Editing a minibinder against an MD-2-related lipid-recognition protein

The starting design was a 63-residue minibinder that could not be placed reliably on its target, an MD-2-related lipid-recognition domain-containing protein from Mortierellaceae. All structures and binding outcomes here were computed, not measured.

Target sequence, possibly a single domain: MSFISGQIVPSPNAAGASHIGPNSRIEIHLNDVSLQDAPSTLLAEGIVITGPSSQLSFPIPFCLTYDHHRVEERFSYSISVRVTDLSPTKKDQLTWITTTRCSVLNCGNPKSDINVTVDPIVGDQ

Starting binder: DIVEILRKNGIDVTEEDISKLPEEIRSNFSFAMLRVPTKDGKIKESLYFLKDGELVQYFSRIR

Here is the predicted structure of the unmutated complex.
Amino acid sequence: MSFISGQIVPSPNAAGASHIGPNSRIEIHLNDVSLQDAPSTLLAEGIVITGPSSQLSFPIPFCLTYDHHRVEERFSYSISVRVTDLSPTKKDQLTWITTTRCSVLNCGNPKSDINVTVDPIVGDQ
Amino acid sequence: DIVEILRKNGIDVTEEDISKLPEEIRSNFSFAMLRVPTKDGKIKESLYFLKDGELVQYFSRIR
């Protein structure tokens, strides 16, 4: 087993955002993204849930463990993040998402101190 | 109601697993789960809860 680490940070366009609030699910995926016409393959998944009285302030540290024997040196790997509001009124609405590919592991890409930038999803109200 | 929340978020736990948690964790929880598919076709799962600024591992299993 090996690990990859870094922090989730808000996009510069998210002026004033300081935290992910209560009742949120943060999904962090390490994916093999080498095949354009096929679904990505999951190498590791992290799921963080904030409870009804908790929050996480940016930057939000993360660490994923993965099986390094599954890593092919010629393949491309990336991290994606999705944040979902689990409150009854929001009914699993996305609130933050990665919109740019965060390349990792191979081909000179980092394994530590990785900044994963998330953009807010702005809804009415 | 923690078991229902965990299951809705893809964390398959039993009531027995949850009954072992301290009450302060059960009433005001934040948790993290790590899923790692391995080359032999199994999945290693680890569940952590946040207590006093620390991640405390509550179980790890392979399925």

Edits always refer to the binder, and each mutant was built on the running best, initially the starting design.

The first mutant combined S27D and F29Y in a loop with S30I and P37I in the first strand. These edits were likely beneficial for binding and were carried forward. The binder now lay along a target strand, with D27, Y29 and I37 making backbone hydrogen bonds to target S53, G51 and L43, respectively, and I30 resting against target T50, S54 and L56. Proline lacks an amide hydrogen, so its removal may have allowed strand pairing, though no edit was tested alone.

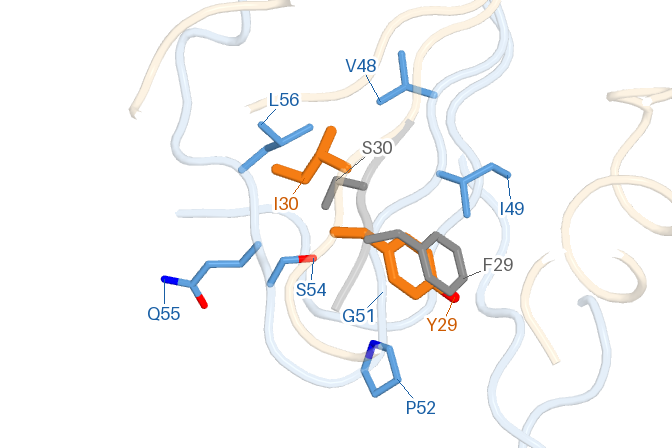
F29Y and S30I, with old side chains in gray, new ones in orange, and target residues including G51, P52 and L56 in blue. These views use one predicted model apiece and draw its polar contacts as dashes; the text goes by what most predictions agree on, which may be fewer bonds.

Next came K8Y, I30G, R35Y and V36L. Helix residue K8 grazed target R25, I30 held its new contacts, R35 formed a salt bridge with target E45, and V36 touched target M1, T65 and Y66. Introducing these edits was predicted to lower binding sharply. No reliable placement remained, perhaps because glycine loosened the strand while tyrosine removed the charge pair.

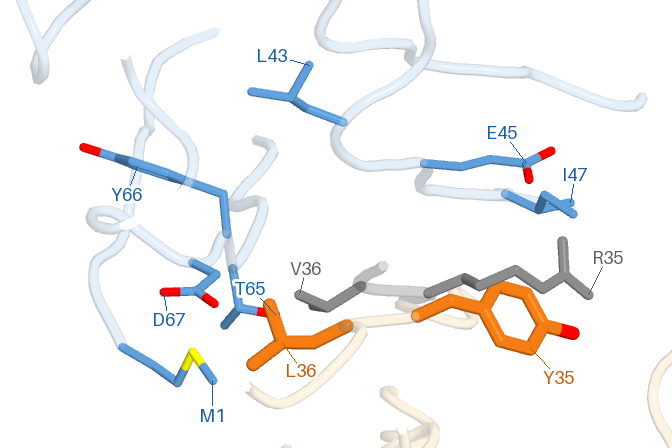
V36L and R35Y near target M1, E45, T65 and Y66.

Y29F and M33V changed a ring lying against target G51 and P52 and a strand residue paired with target I47. Predicted binding with these edits held, and the running best stood. Both positions kept their contacts, suggesting that the tyrosine hydroxyl mattered little.

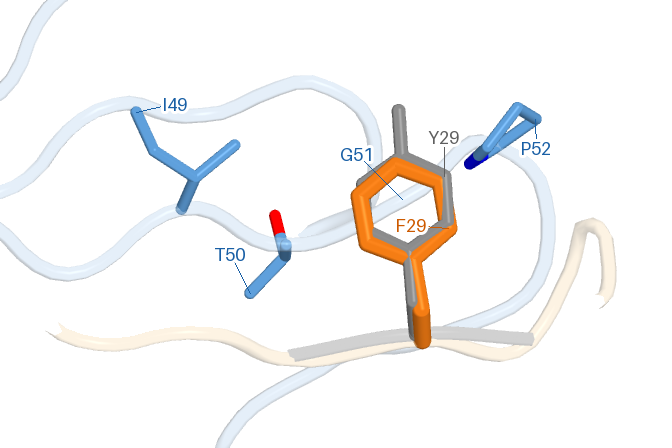
Y29F beside target G51 and P52.

M33V was then paired with T38M, where the strand's threonine had only brushed target M1, D67 and R70. For this pair, computed binding went up, and both edits were kept. M38 settled against target M1, while F31 and I37 gained packing with target I49 and L43, respectively. Methionine's longer nonpolar side chain may have helped, but its effect was not isolated.

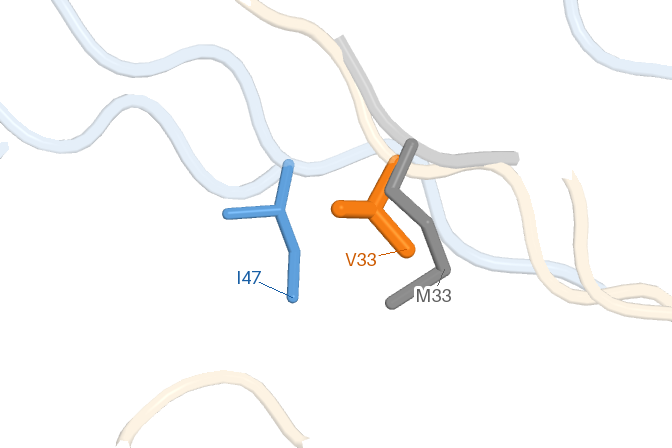
M33V beside target I47.

Y29H and K39Q replaced the ring over target G51 and P52 and a loop lysine lying against target H69 and R70. With these edits, modelled binding weakened. Backbone bonds to target G51 and D67 survived, but both positions lost their packing, suggesting that the smaller polar replacements covered these surfaces poorly.

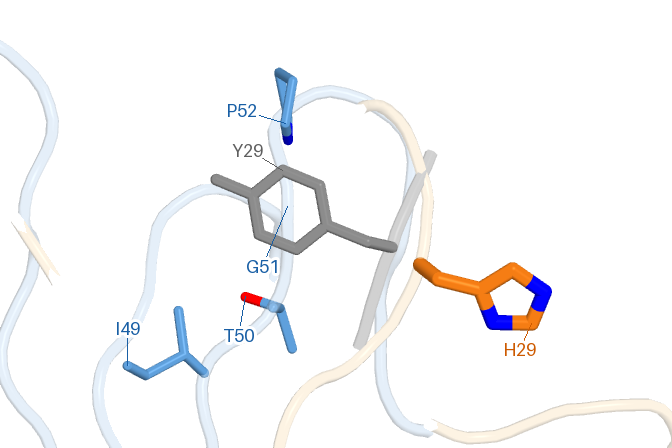
Y29H near target T50, G51 and P52.

F31W and R35M altered strand residues that contacted target I49 and formed the salt bridge with target E45, respectively. Bearing these substitutions, the binder was expected to bind far less strongly. Both retained their backbone pairing, but the salt bridge and the packing at position 31 disappeared, and Y29 came away from target G51 and P52. Lost charge, added bulk or both could have been responsible.

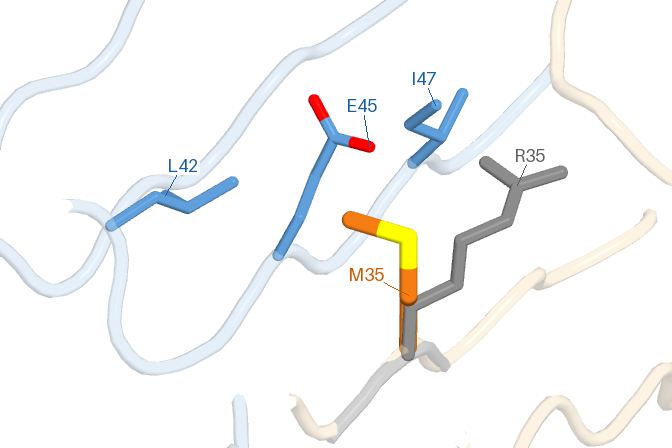
R35M near target L42, E45 and I47.

Another mutant carried F31D, V36T, M38F and K39F. The old residues touched a stretch of target surface including I49, Y66, M1 and R70. Relative to the running best, the set was likely very detrimental to binding. The binder had no dependable pose. A carboxylate beside the nonpolar target I49 was one plausible cause among several.

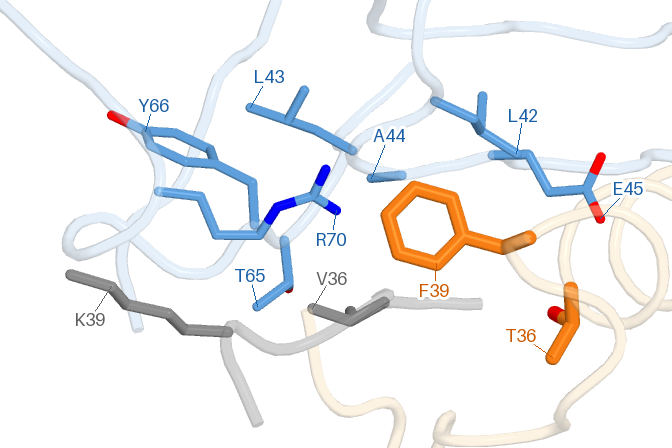
V36T and K39F, laid onto the earlier design's pose, near target T65, Y66 and R70.

L34T alone replaced a strand leucine that leaned on target L64. Introducing it was predicted to raise binding, and it joined the running best. T34 only skimmed target E45 and G46, but N9, D27 and V36 gained contacts with target I49, P52 and D67, respectively. Threonine is smaller and its branched shape favors strands, so it may have let the surrounding interface settle closer.

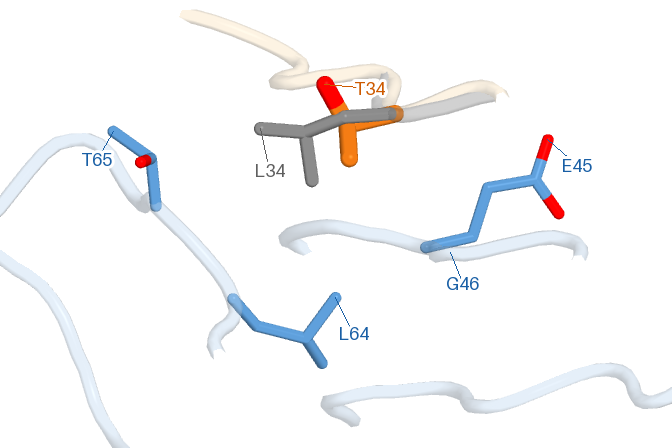
L34T among target E45, G46 and L64.

S46R and Y58L lay in the second and third strands, where neither old residue consistently touched the target. Computed binding with them improved, and both were retained. The new residues made no lasting contact either, although N9 gained a hydrogen bond to target R25 and V33 met target I47, while some other packing was lost. The contacts offered no direct explanation.

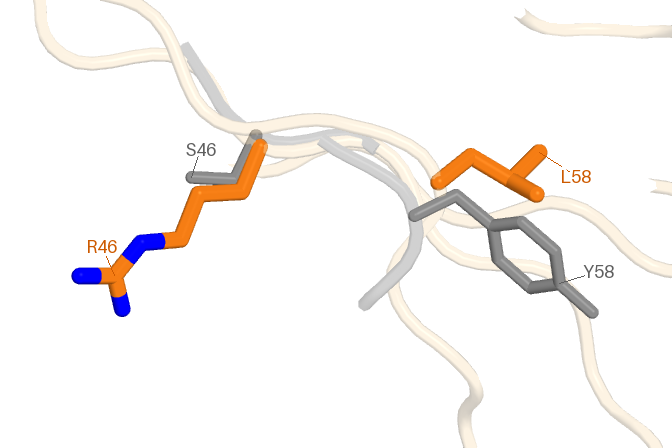
S46R and Y58L, with no target residue near enough to draw.

I5P, Y29F, F31Y and V33L came together. Helix residue I5 lightly touched target I49, Y29 covered target G51 and P52, and F31 and V33 paired with target I49 and I47. Here, predicted binding went down steeply. The backbone bonds at these positions persisted, but loop residues 27 to 29 of the binder lost packing. Since Y29F had been tolerated earlier, proline disturbing the helix was a reasonable suspect, though unproven.

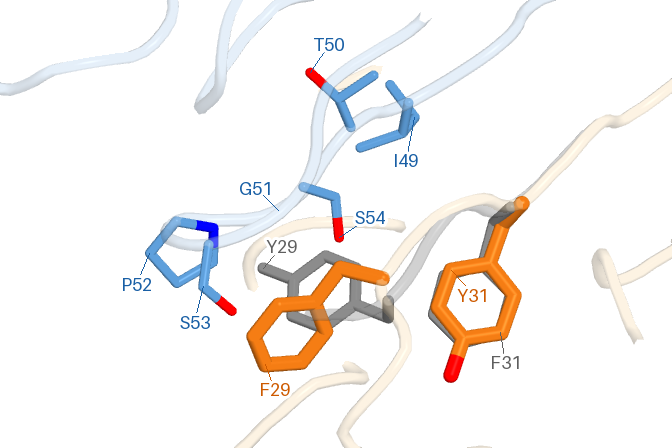
Y29F and F31Y near target I49, G51 and P52.

In the mutant with L21V, A32V and K39P, the old loop leucine had no regular target partner, the strand alanine grazed target I47 and V48, and the lysine contacted target D67, H69 and R70. With these edits, modelled binding improved, giving a new running best. V21 stayed out of contact, V32 pressed against target V48, and P39 against target D67 and R70. Helix residues L6 and N9 also reached target I49 and L86. Valine may have filled nonpolar space that alanine left open.

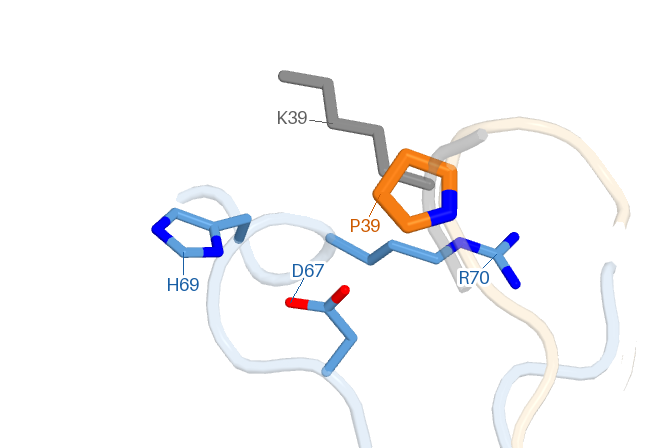
K39P beside target D67, H69 and R70.

N9F, V32Y, V33Y and V36H introduced rings where N9 hydrogen-bonded to target R25 and the valines met target V48, I47 and the patch around T65. Bearing them, the binder was predicted to bind less strongly. H36 made wider contacts, including a hydrogen bond to target T65, but F9 could not keep the bond to target R25, and I37 lost packing with target L42 and L43. The new contacts apparently did not repay those displaced.

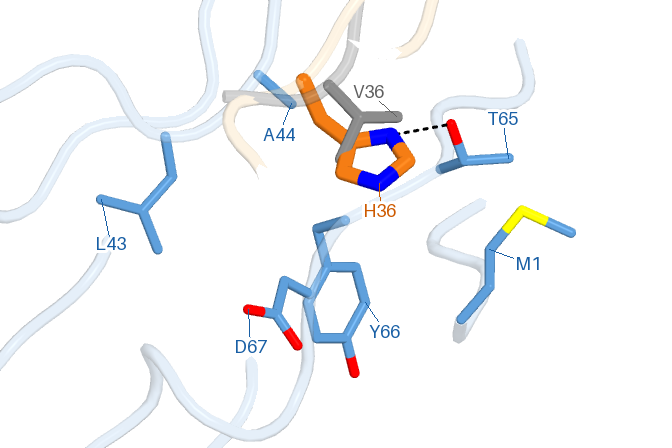
V36H among target M1, A44, T65 and Y66.

D27Y, F31Y and V36Y replaced residues backbone-bonded to target S53 and I49, along with the valine against target M1, T65 and Y66. The combination was likely detrimental to binding. Y27 lost its backbone bond, and although Y36 reached target A44, I37 again lost its packing. This repetition suggested that a ring at position 36 displaced its neighbor.

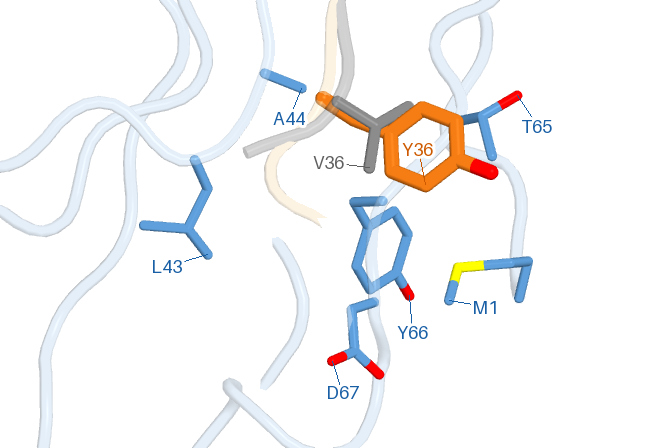
V36Y among target M1, L43, A44 and Y66.

I11D and Y29N changed loop residues, one brushing target I47 and I49, the other covering target T50, G51 and P52. Introducing them was expected to lower binding greatly. D11 made no persistent contact, and N29 kept the backbone bonds without the packing. Losing the ring, or placing charge near nonpolar residues, probably carried the cost.

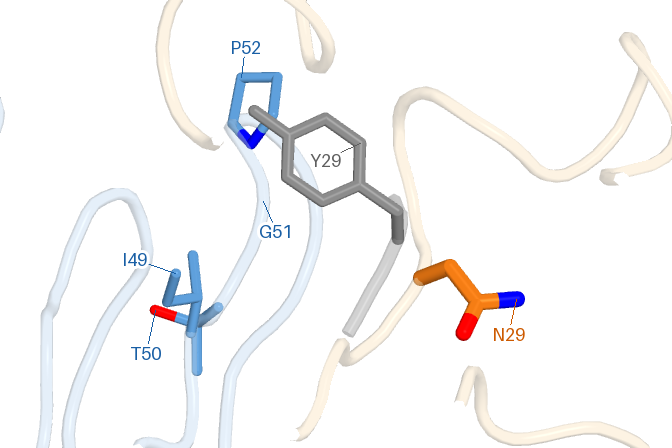
Y29N near target T50, G51 and P52.

E4D, D27G and P39K altered a helix residue without a regular target partner, the aspartate bonded to target S53, and the proline against target D67 and R70. Predicted binding with these edits held, and they were not adopted. G27 preserved the backbone bond, which evidently needed no aspartate side chain, and K39 resumed its earlier contacts.

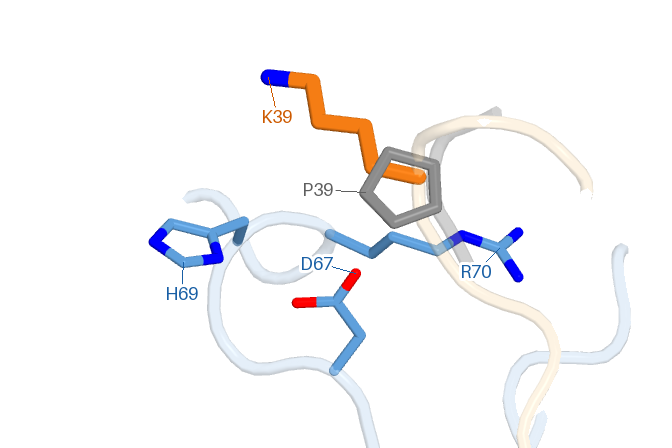
P39K beside target D67, H69 and R70.

L6F, I11A and I30H changed nonpolar residues: L6 lay against target I49, I11 grazed target I47 and I49, and I30 met target S54 and L56. For this set, computed binding went down sharply. No trustworthy pose emerged, possibly because these sites depended on the size and shape of their aliphatic side chains.

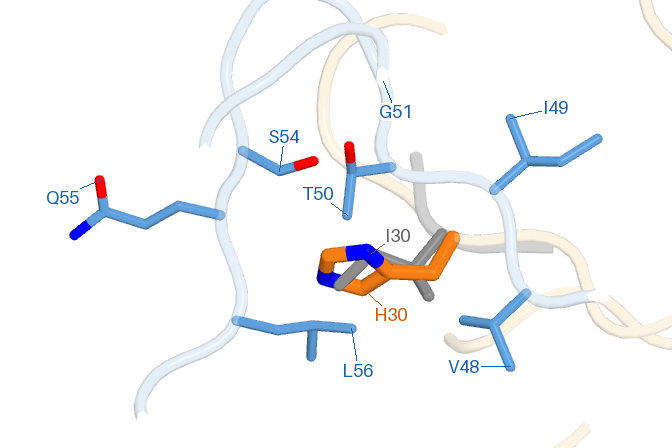
I30H near target T50, S54 and L56.

F31E and R35Q replaced the phenylalanine paired with target I49 and the arginine salt-bridged to target E45. With these edits, modelled binding weakened greatly. The binder could not be placed with confidence. As in earlier mutants, an acid at position 31 or the loss of charge at 35 may have undermined the strand pairing.

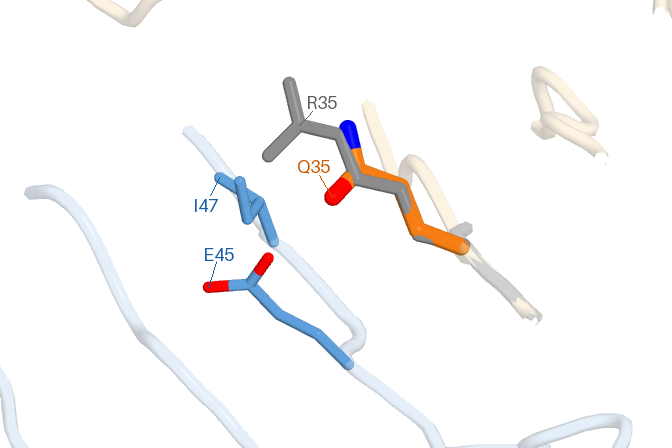
R35Q beside target E45 and I47.

The best design overall was the mutant that added L21V, A32V and K39P to the retained S27D, F29Y, S30I, M33V, L34T, P37I, T38M, S46R and Y58L. It had a confidently modelled interface and was predicted to bind far better than the start.

Final binder: DIVEILRKNGIDVTEEDISKVPEEIRDNYIFVVTRVIMPDGKIKERLYFLKDGELVQLFSRIR

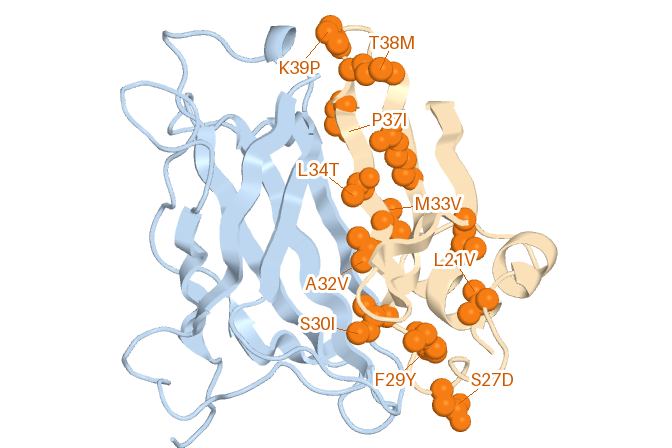
The whole final complex, with the target in pale blue, the binder in pale orange, and side chains that differ from the start as orange spheres.

The predictions favored a binder that ran alongside the target's strand and adjoining loop, with binder positions 27, 29, 31, 33, 35 and 37 backbone-bonded to target S53, G51, I49, I47, E45 and L43. On that frame they favored tyrosine or phenylalanine at 29, phenylalanine at 31, arginine at 35 opposite target E45, isoleucine at 30 and 37, valine at 32, 33 and 36, threonine over leucine at 34, and methionine at 38. Proline or lysine served at 39, and the helix contributed L6 against target I49 and N9 bonded to target R25.

They disfavored mutants with smaller polar residues at 29, glycine or histidine at 30, acids at 31, uncharged residues at 35, rings at 36 or proline in the helix. Those edits always came with others, so each remained a caution rather than an isolated cause.